The target was a bacterial DNA primase/helicase Gp4 N-terminal Bacteriophage T7-like domain-containing protein.

Target sequence: MMNIYQELNMANRDEAVIFLKSLICEKPQPCPICGGKLDFLHKKAKKSNCDWICKECGKRYDTIKILDRINE

Starting nanobody, numbered sequentially along the chain: EVQLVESGGGLVKPGGSLRLSCAASGFTISDSTMAWFRQAPGKEREFVSKIYKHGNTAYADSVKGRFTISRDNAKNSLYLQMNSLRAEDTAVYYCARYDYSYGRHSLIWGQGTLVTVSS

Predicted complex (target, then binder):
């Protein structure tokens, strides 16, 4: 079973926190898997800034679930 | 076989600039996501910047606007241009290679190059 950093292709918690902050601030860094553009999964809802999808590879990122995983 | 060798570190005054280099061997640098990390004494290694295979980039907020990651595919090398340096940028800087393969994840690290920002 891969840990969250392996799943995100990231080195450590610091890198993951930086990525999560970029999503929360709605200025997303590129998809950590493929480098593609991230966009809101649900474009009409403000709370959807916790749900993102990569336009290139289709990977979905739930910031709350990721935050819970890096705090385990 | 895969090796990353950093260079270009040194002593610089606040407000100054340095350019770090990372020479890669054993793989083609444009086929990988590449990054710079840094580690200050007594602290954990922290993310600075990365460049994806497509060429798009990501930066830590603390360095955004001051640091620029780039690569030169002909020299198989990664660079970090550091401008407007501050004392808090003092650290050993590491080049890293990401590998995201089906079912496997690994990073390869260089040996590091020391950057000291001091009066």
């Amino acid at each position: 079973m891969m840990n969250i950093y392996q799943e995100l292709n990231m080195a450590n918690r610091d890198e993951a926190v930086i990525f999560l902050k970029s999503l929360i601030c709605e200025k997303p860094q590129p998809c950590p898997i493929c480098g593609g553009k991230l966009d809101f999964l649900h474009k009409k809802a403000k709370k959807s800034n916790c749900d993102w999808i990569c336009k290139e590879c289709g990977k979905r990122y739930d910031t709350i679930k990721i935050l819970d995983r890096i705090n385990e | 076989e895969v090796q990353l060798v950093e260079s270009g570190g040194g002593l610089v005054k606040p407000g100054g600039s340095l350019r770090l280099s990372c020479a890669a061997s054993g793989f083609t640098i444009s086929d990988s996501t590449m990054a710079w990390f840094r580690q200050a004494p007594g602290k954990e290694r922290e993310f600075v910047s990365k460049i994806y295979k497509h060429g798009n980039t990501a930066y830590a907020d603390s360095v955004k606007g001051r640091f620029t990651i780039s690569r030169d595919n002909a020299k198989n090398s990664l660079y970090l241009q550091m401008n407007s340096l501050r004392a808090e940028d003092t650290a050993v800087y590491y080049c890293a290679r990401y590998d995201y393969s089906y079912g496997r994840h690994s990073l390869i690290w260089g040996q590091g190059t020391l950057v000291t920002v001091s009066s």

All structures and effects on binding described here were computed predictions, and none was measured.

The first step made A58F in the binder's CDR2, where alanine rested against target Q29. Swapping in phenylalanine was predicted to give a stronger binder, and this variant became the parent, the design on which further mutations were made. The ring kept the contact with Q29 and also reached target I18, so it probably covered a hydrophobic surface that a methyl group could not. Target Q29 also traded a hydrogen bond with the backbone of binder Y59 for one with binder Y52.

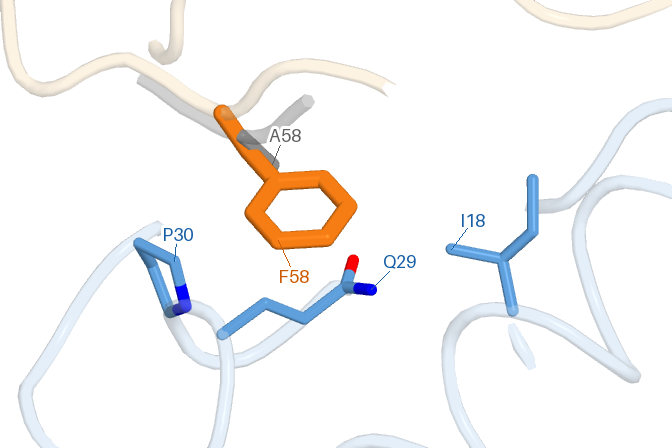
A58F beside target I18, Q29 and P30, with the old side chain in gray, the new one in orange and target residues in blue. Each close-up shows one of several predicted models, with close polar atoms joined by dashes; only those that persist from model to model count as bonds in the text.

Next came Y52T, also in CDR2. The tyrosine lay against target P30, P32 and G35 and formed hydrogen bonds with Q29 and the backbone of P30. For this mutation, the model expected binding to fall sharply, and the parent was kept. The variant could not be placed on the target with confidence. Threonine retained a hydroxyl but was probably too short to span this proline-rich loop.

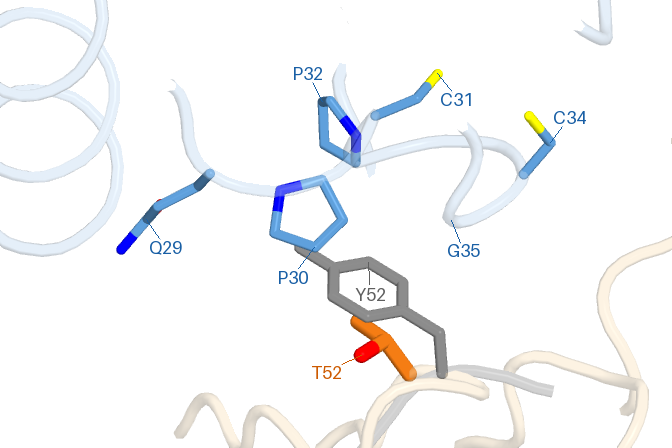
Y52T beside the target loop from Q29 to G35.

In CDR3, L107D replaced a leucine that touched target A11. The mutation was predicted to weaken binding greatly and was dropped. No reliable bound structure emerged. Binder F37 and W109 also gathered around A11, so aspartate would likely have put a charge into a nonpolar cluster with nothing to repay its loss of water.

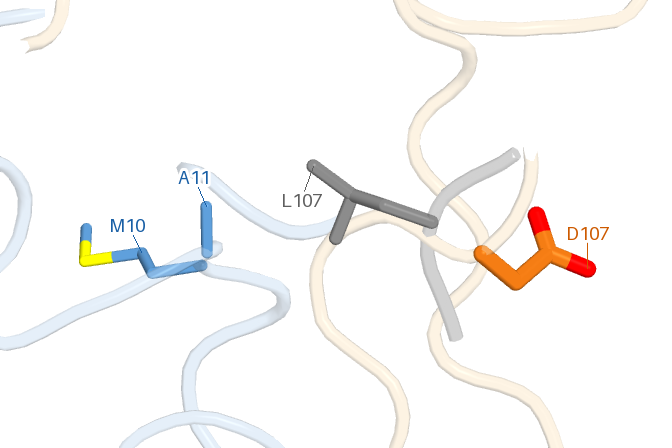
L107D laid onto the parent's pose, near target M10 and A11.

H105Y changed a nearby CDR3 histidine that, in the parent, contacted target Q6 and N9 and hydrogen-bonded to N9. By the model's estimate it probably improved binding, and it was carried forward with A58F. Tyrosine still touched both residues, added target M10, and hydrogen-bonded to the M10 backbone instead of to N9. Its longer reach may explain the gain. Elsewhere, binder F37 met target E15, and binder H54 bonded to the backbone of target C34.

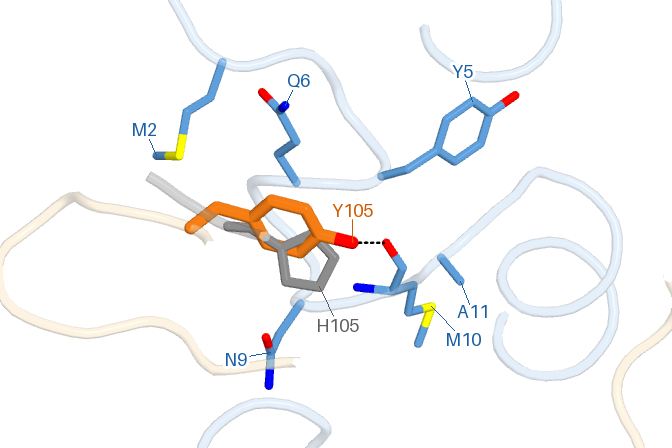
H105Y among target residues including Q6, N9 and M10.

Y52I returned to the CDR2 tyrosine that covered target P30, P32 and G35 and bonded to Q29 and P30. Predicted binding under this mutation was severely impaired, so tyrosine stayed. The model found no convincing arrangement for the complex. Together with the threonine result, this suggested that neither a hydroxyl nor hydrophobicity alone could replace a long, flat ring with a polar tip.

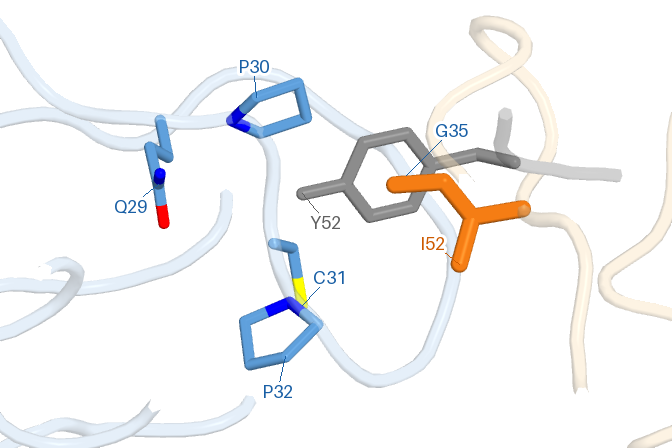
Y52I beside target Q29, P30, C31, P32 and G35.

D99L altered a CDR3 aspartate that only grazed target N9. For this variant, computed affinity fell far below the parent's, and it was set aside. Leucine made no lasting contact with the target. Other contacts also disappeared: binder F37 with target E15, binder Y98 with target M10, and the hydrogen bond from binder H54 to target C34. These scattered losses hinted that aspartate helped hold CDR3 in shape.

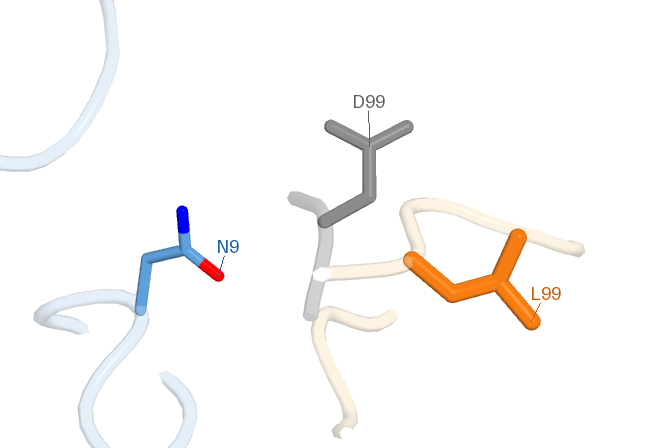
D99L near target N9.

F58Y added a hydroxyl to the CDR2 ring that sat against target I18 and Q29. The swap was expected to leave a much weaker binder, and phenylalanine was retained. The variant's position on the target was uncertain. The ring's tip may have had no room for a hydroxyl, or no partner to bond with one.

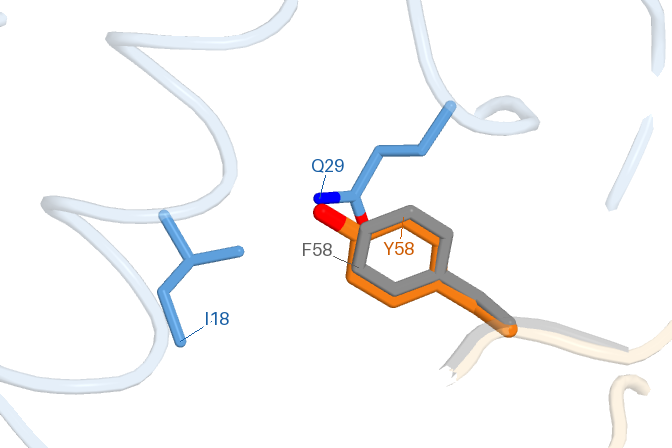
F58Y laid onto the parent's pose, with target I18 and Q29.

F58L exchanged the same ring, with its contacts to target I18 and Q29, for a branched aliphatic chain. The model expected binding to drop steeply, so the parent stood. There was no dependable structure to inspect, but hydrophobicity alone seemed insufficient. Leucine probably lacked the length and flat face needed to bridge those residues.

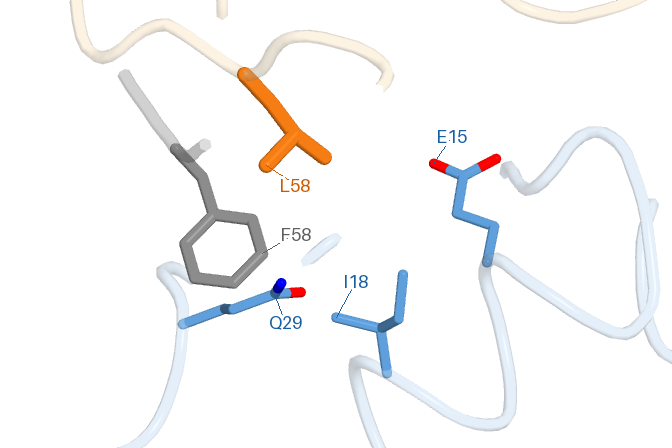
F58L near target E15, I18 and Q29.

The next step, Y98N, replaced a CDR3 tyrosine that lay against target N9, M10 and E15 and hydrogen-bonded to E15. The mutation weakened predicted binding and was not kept. Asparagine still touched N9 and bonded to its backbone, but no longer reached M10 or E15. The new hydrogen bond apparently did not make up for the lost coverage.

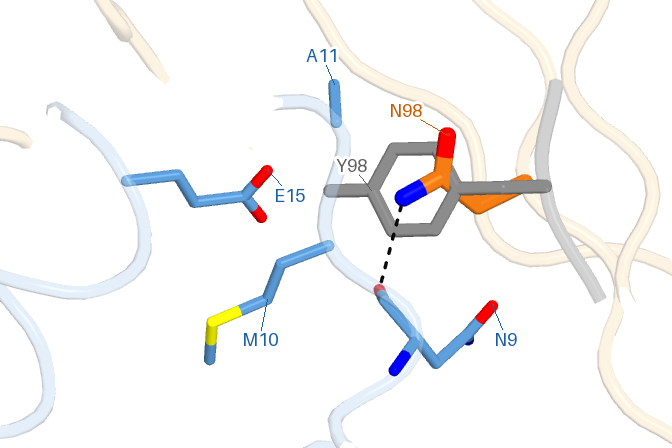
Y98N beside target N9, M10, A11 and E15.

F58G removed altogether the CDR2 side chain that met target I18 and Q29. According to the model, this probably impaired binding severely, and the parent was unchanged. No well-defined complex was obtained. Glycine offered nothing to cover I18 and may also have loosened the binder's backbone.

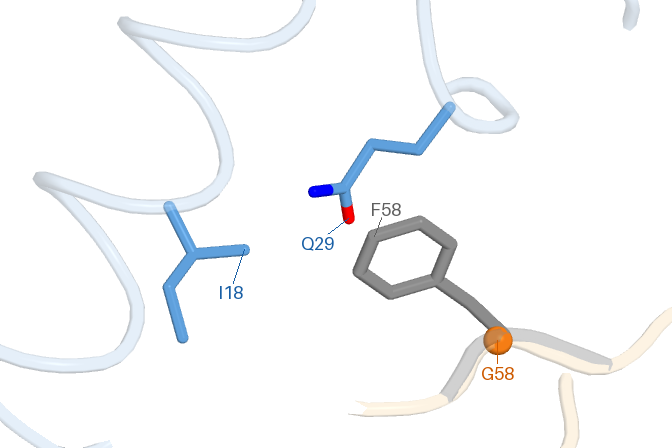
F58G laid onto the parent's pose, with target I18 and Q29.

Y98M put a flexible, nonpolar chain in place of the CDR3 tyrosine that contacted target N9, M10 and E15. Modelled binding was roughly preserved, and with no clear gain the parent kept tyrosine. Methionine touched target N9, M10 and A11, and its backbone bonded to N9. Binder F58 gained contact with target P30, while binder H54 lost its bond to target C34. Both methionine and asparagine gave up E15, so their different outcomes suggested that nonpolar contact around M10 mattered more than the tyrosine's hydrogen bond.

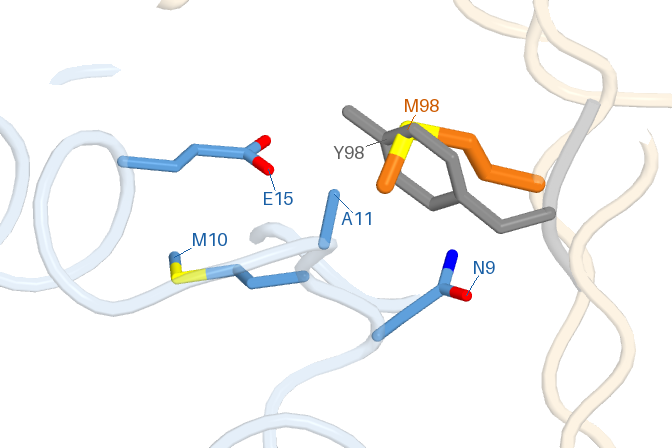
Y98M beside target N9, M10, A11 and E15.

H54Y enlarged the CDR2 histidine that hydrogen-bonded to the backbone of target C34. For this variant, predicted affinity fell a long way relative to the parent, and it was discarded. The model could not settle on how it bound. Tyrosine may have been too bulky to sit so close to the target's main chain.

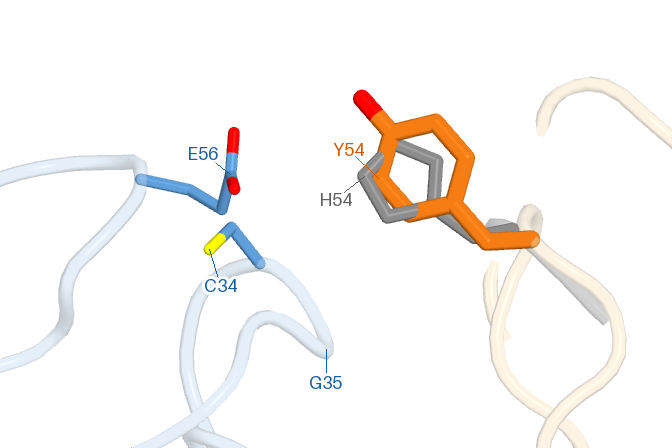
H54Y near target C34, G35 and E56.

Further along CDR2, N56Y replaced an asparagine that touched target P30 and bonded to the backbone of G35. Swapping in tyrosine was predicted to leave a far weaker binder, so asparagine remained. No trustworthy pose was available to show why. A plausible reading was that the large ring broke a short-range hydrogen bond and crowded the loop.

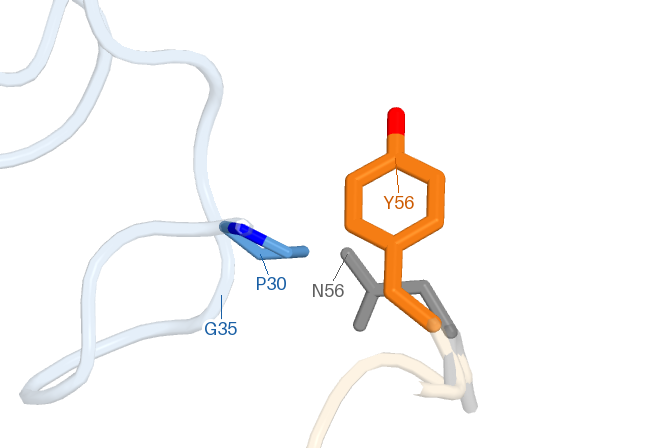
N56Y laid onto the parent's pose, with target P30 and G35.

D99Q revisited the CDR3 aspartate that brushed target N9. The model expected binding to fall heavily, and the mutation was dropped. The bound arrangement was unresolved, and so faint a contact did not explain the loss. With both leucine and polar glutamine disfavored, aspartate's charge or short geometry may have mattered within the binder itself.

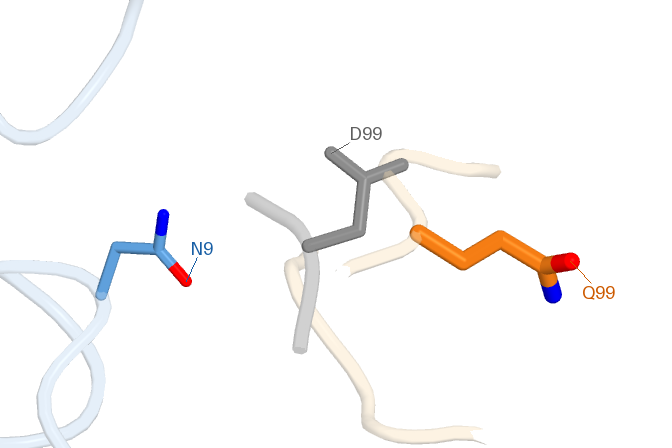
D99Q near target N9.

H54N placed a smaller polar residue where the CDR2 histidine bonded to the backbone of target C34. The mutation improved predicted binding and joined A58F and H105Y in the parent. Asparagine lay against target G35 and bonded to its backbone instead, while binder F58 gained contact with target P30. A compact amide probably fitted this loop more closely than either histidine or tyrosine.

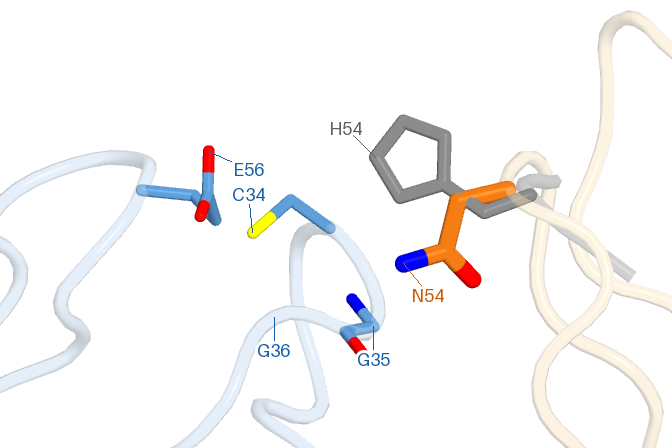
H54N near target C34, G35, G36 and E56.

N54G then removed that side chain, which touched and hydrogen-bonded to target G35. In the model's view this probably impaired binding, and asparagine was kept. Glycine held no consistent contact with the target. The benefit of asparagine therefore seemed to come from its own interactions, beyond any relief of crowding.

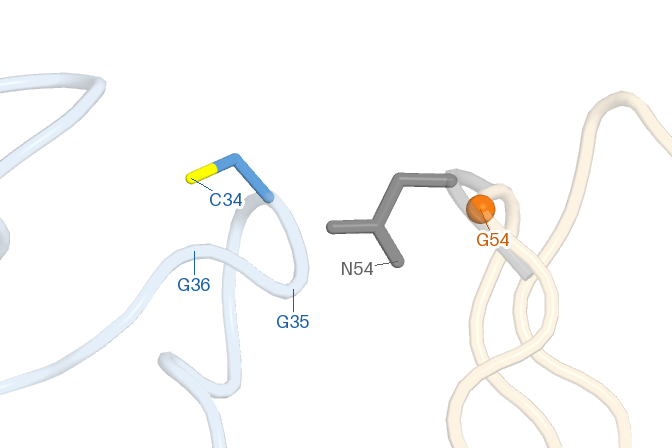
N54G near target C34, G35 and G36.

Y105R changed the CDR3 tyrosine that covered target Q6, N9 and M10 and bonded to the M10 backbone. Computed binding under this mutation was greatly impaired, and the parent was retained. Arginine touched only N9, and binder F37 lost contact with target E15. Although long and able to donate hydrogen bonds, the flexible, charged chain apparently could not cover this surface as a ring did.

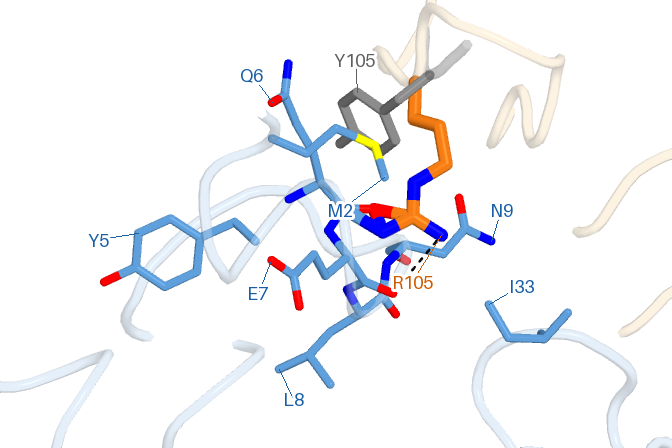
Y105R among target residues including Q6, E7 and N9.

The best design in the series carried A58F, H54N and H105Y. It had a confidently modelled interface and was predicted to bind far better than the starting nanobody.

Final sequence: EVQLVESGGGLVKPGGSLRLSCAASGFTISDSTMAWFRQAPGKEREFVSKIYKNGNTFYADSVKGRFTISRDNAKNSLYLQMNSLRAEDTAVYYCARYDYSYGRYSLIWGQGTLVTVSS

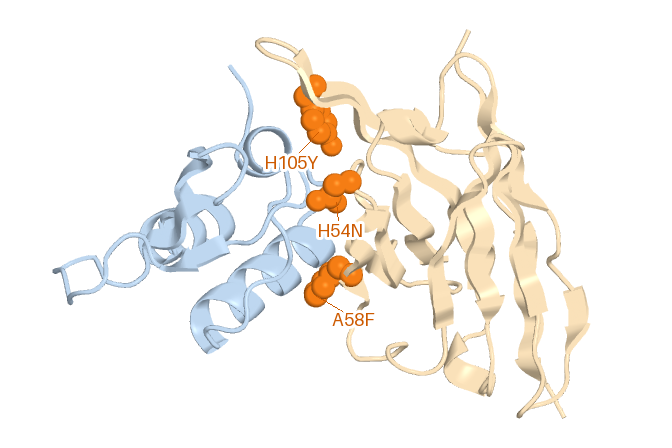
The whole final complex, with the target in pale blue, the binder in pale orange and the side chains changed by A58F, H54N and H105Y as orange spheres.

Taken together, the predictions favored a CDR2 that met the target's Q29 to G35 loop with both rings and small amides. Tyrosine at binder position 52 covered the prolines, and phenylalanine at 58 bridged from that loop to I18 in a target helix. Asparagines at binder positions 54 and 56 bonded to the backbone of target G35.

Along target Q6 to A11, the predictions favored a CDR3 with tyrosine at 105, a sizeable and mostly nonpolar residue such as tyrosine or methionine at 98, and leucine at 107. They also favored keeping binder D99, despite its minimal contact. Other binder residues took part but were never varied: Y100 touched target M2, E7, N9 and I33, F37 and W109 met target A11, and K50 formed a salt bridge with target E15. The backbones of binder R45 and F47 bonded to target N12 and D14, respectively.

The binder changes to avoid, by these predictions, were short branched residues at 52, tyrosine at 54, 56 or 58, smaller side chains at 58, glycine at 54, asparagine at 98, leucine or glutamine at 99, arginine at 105 and aspartate at 107.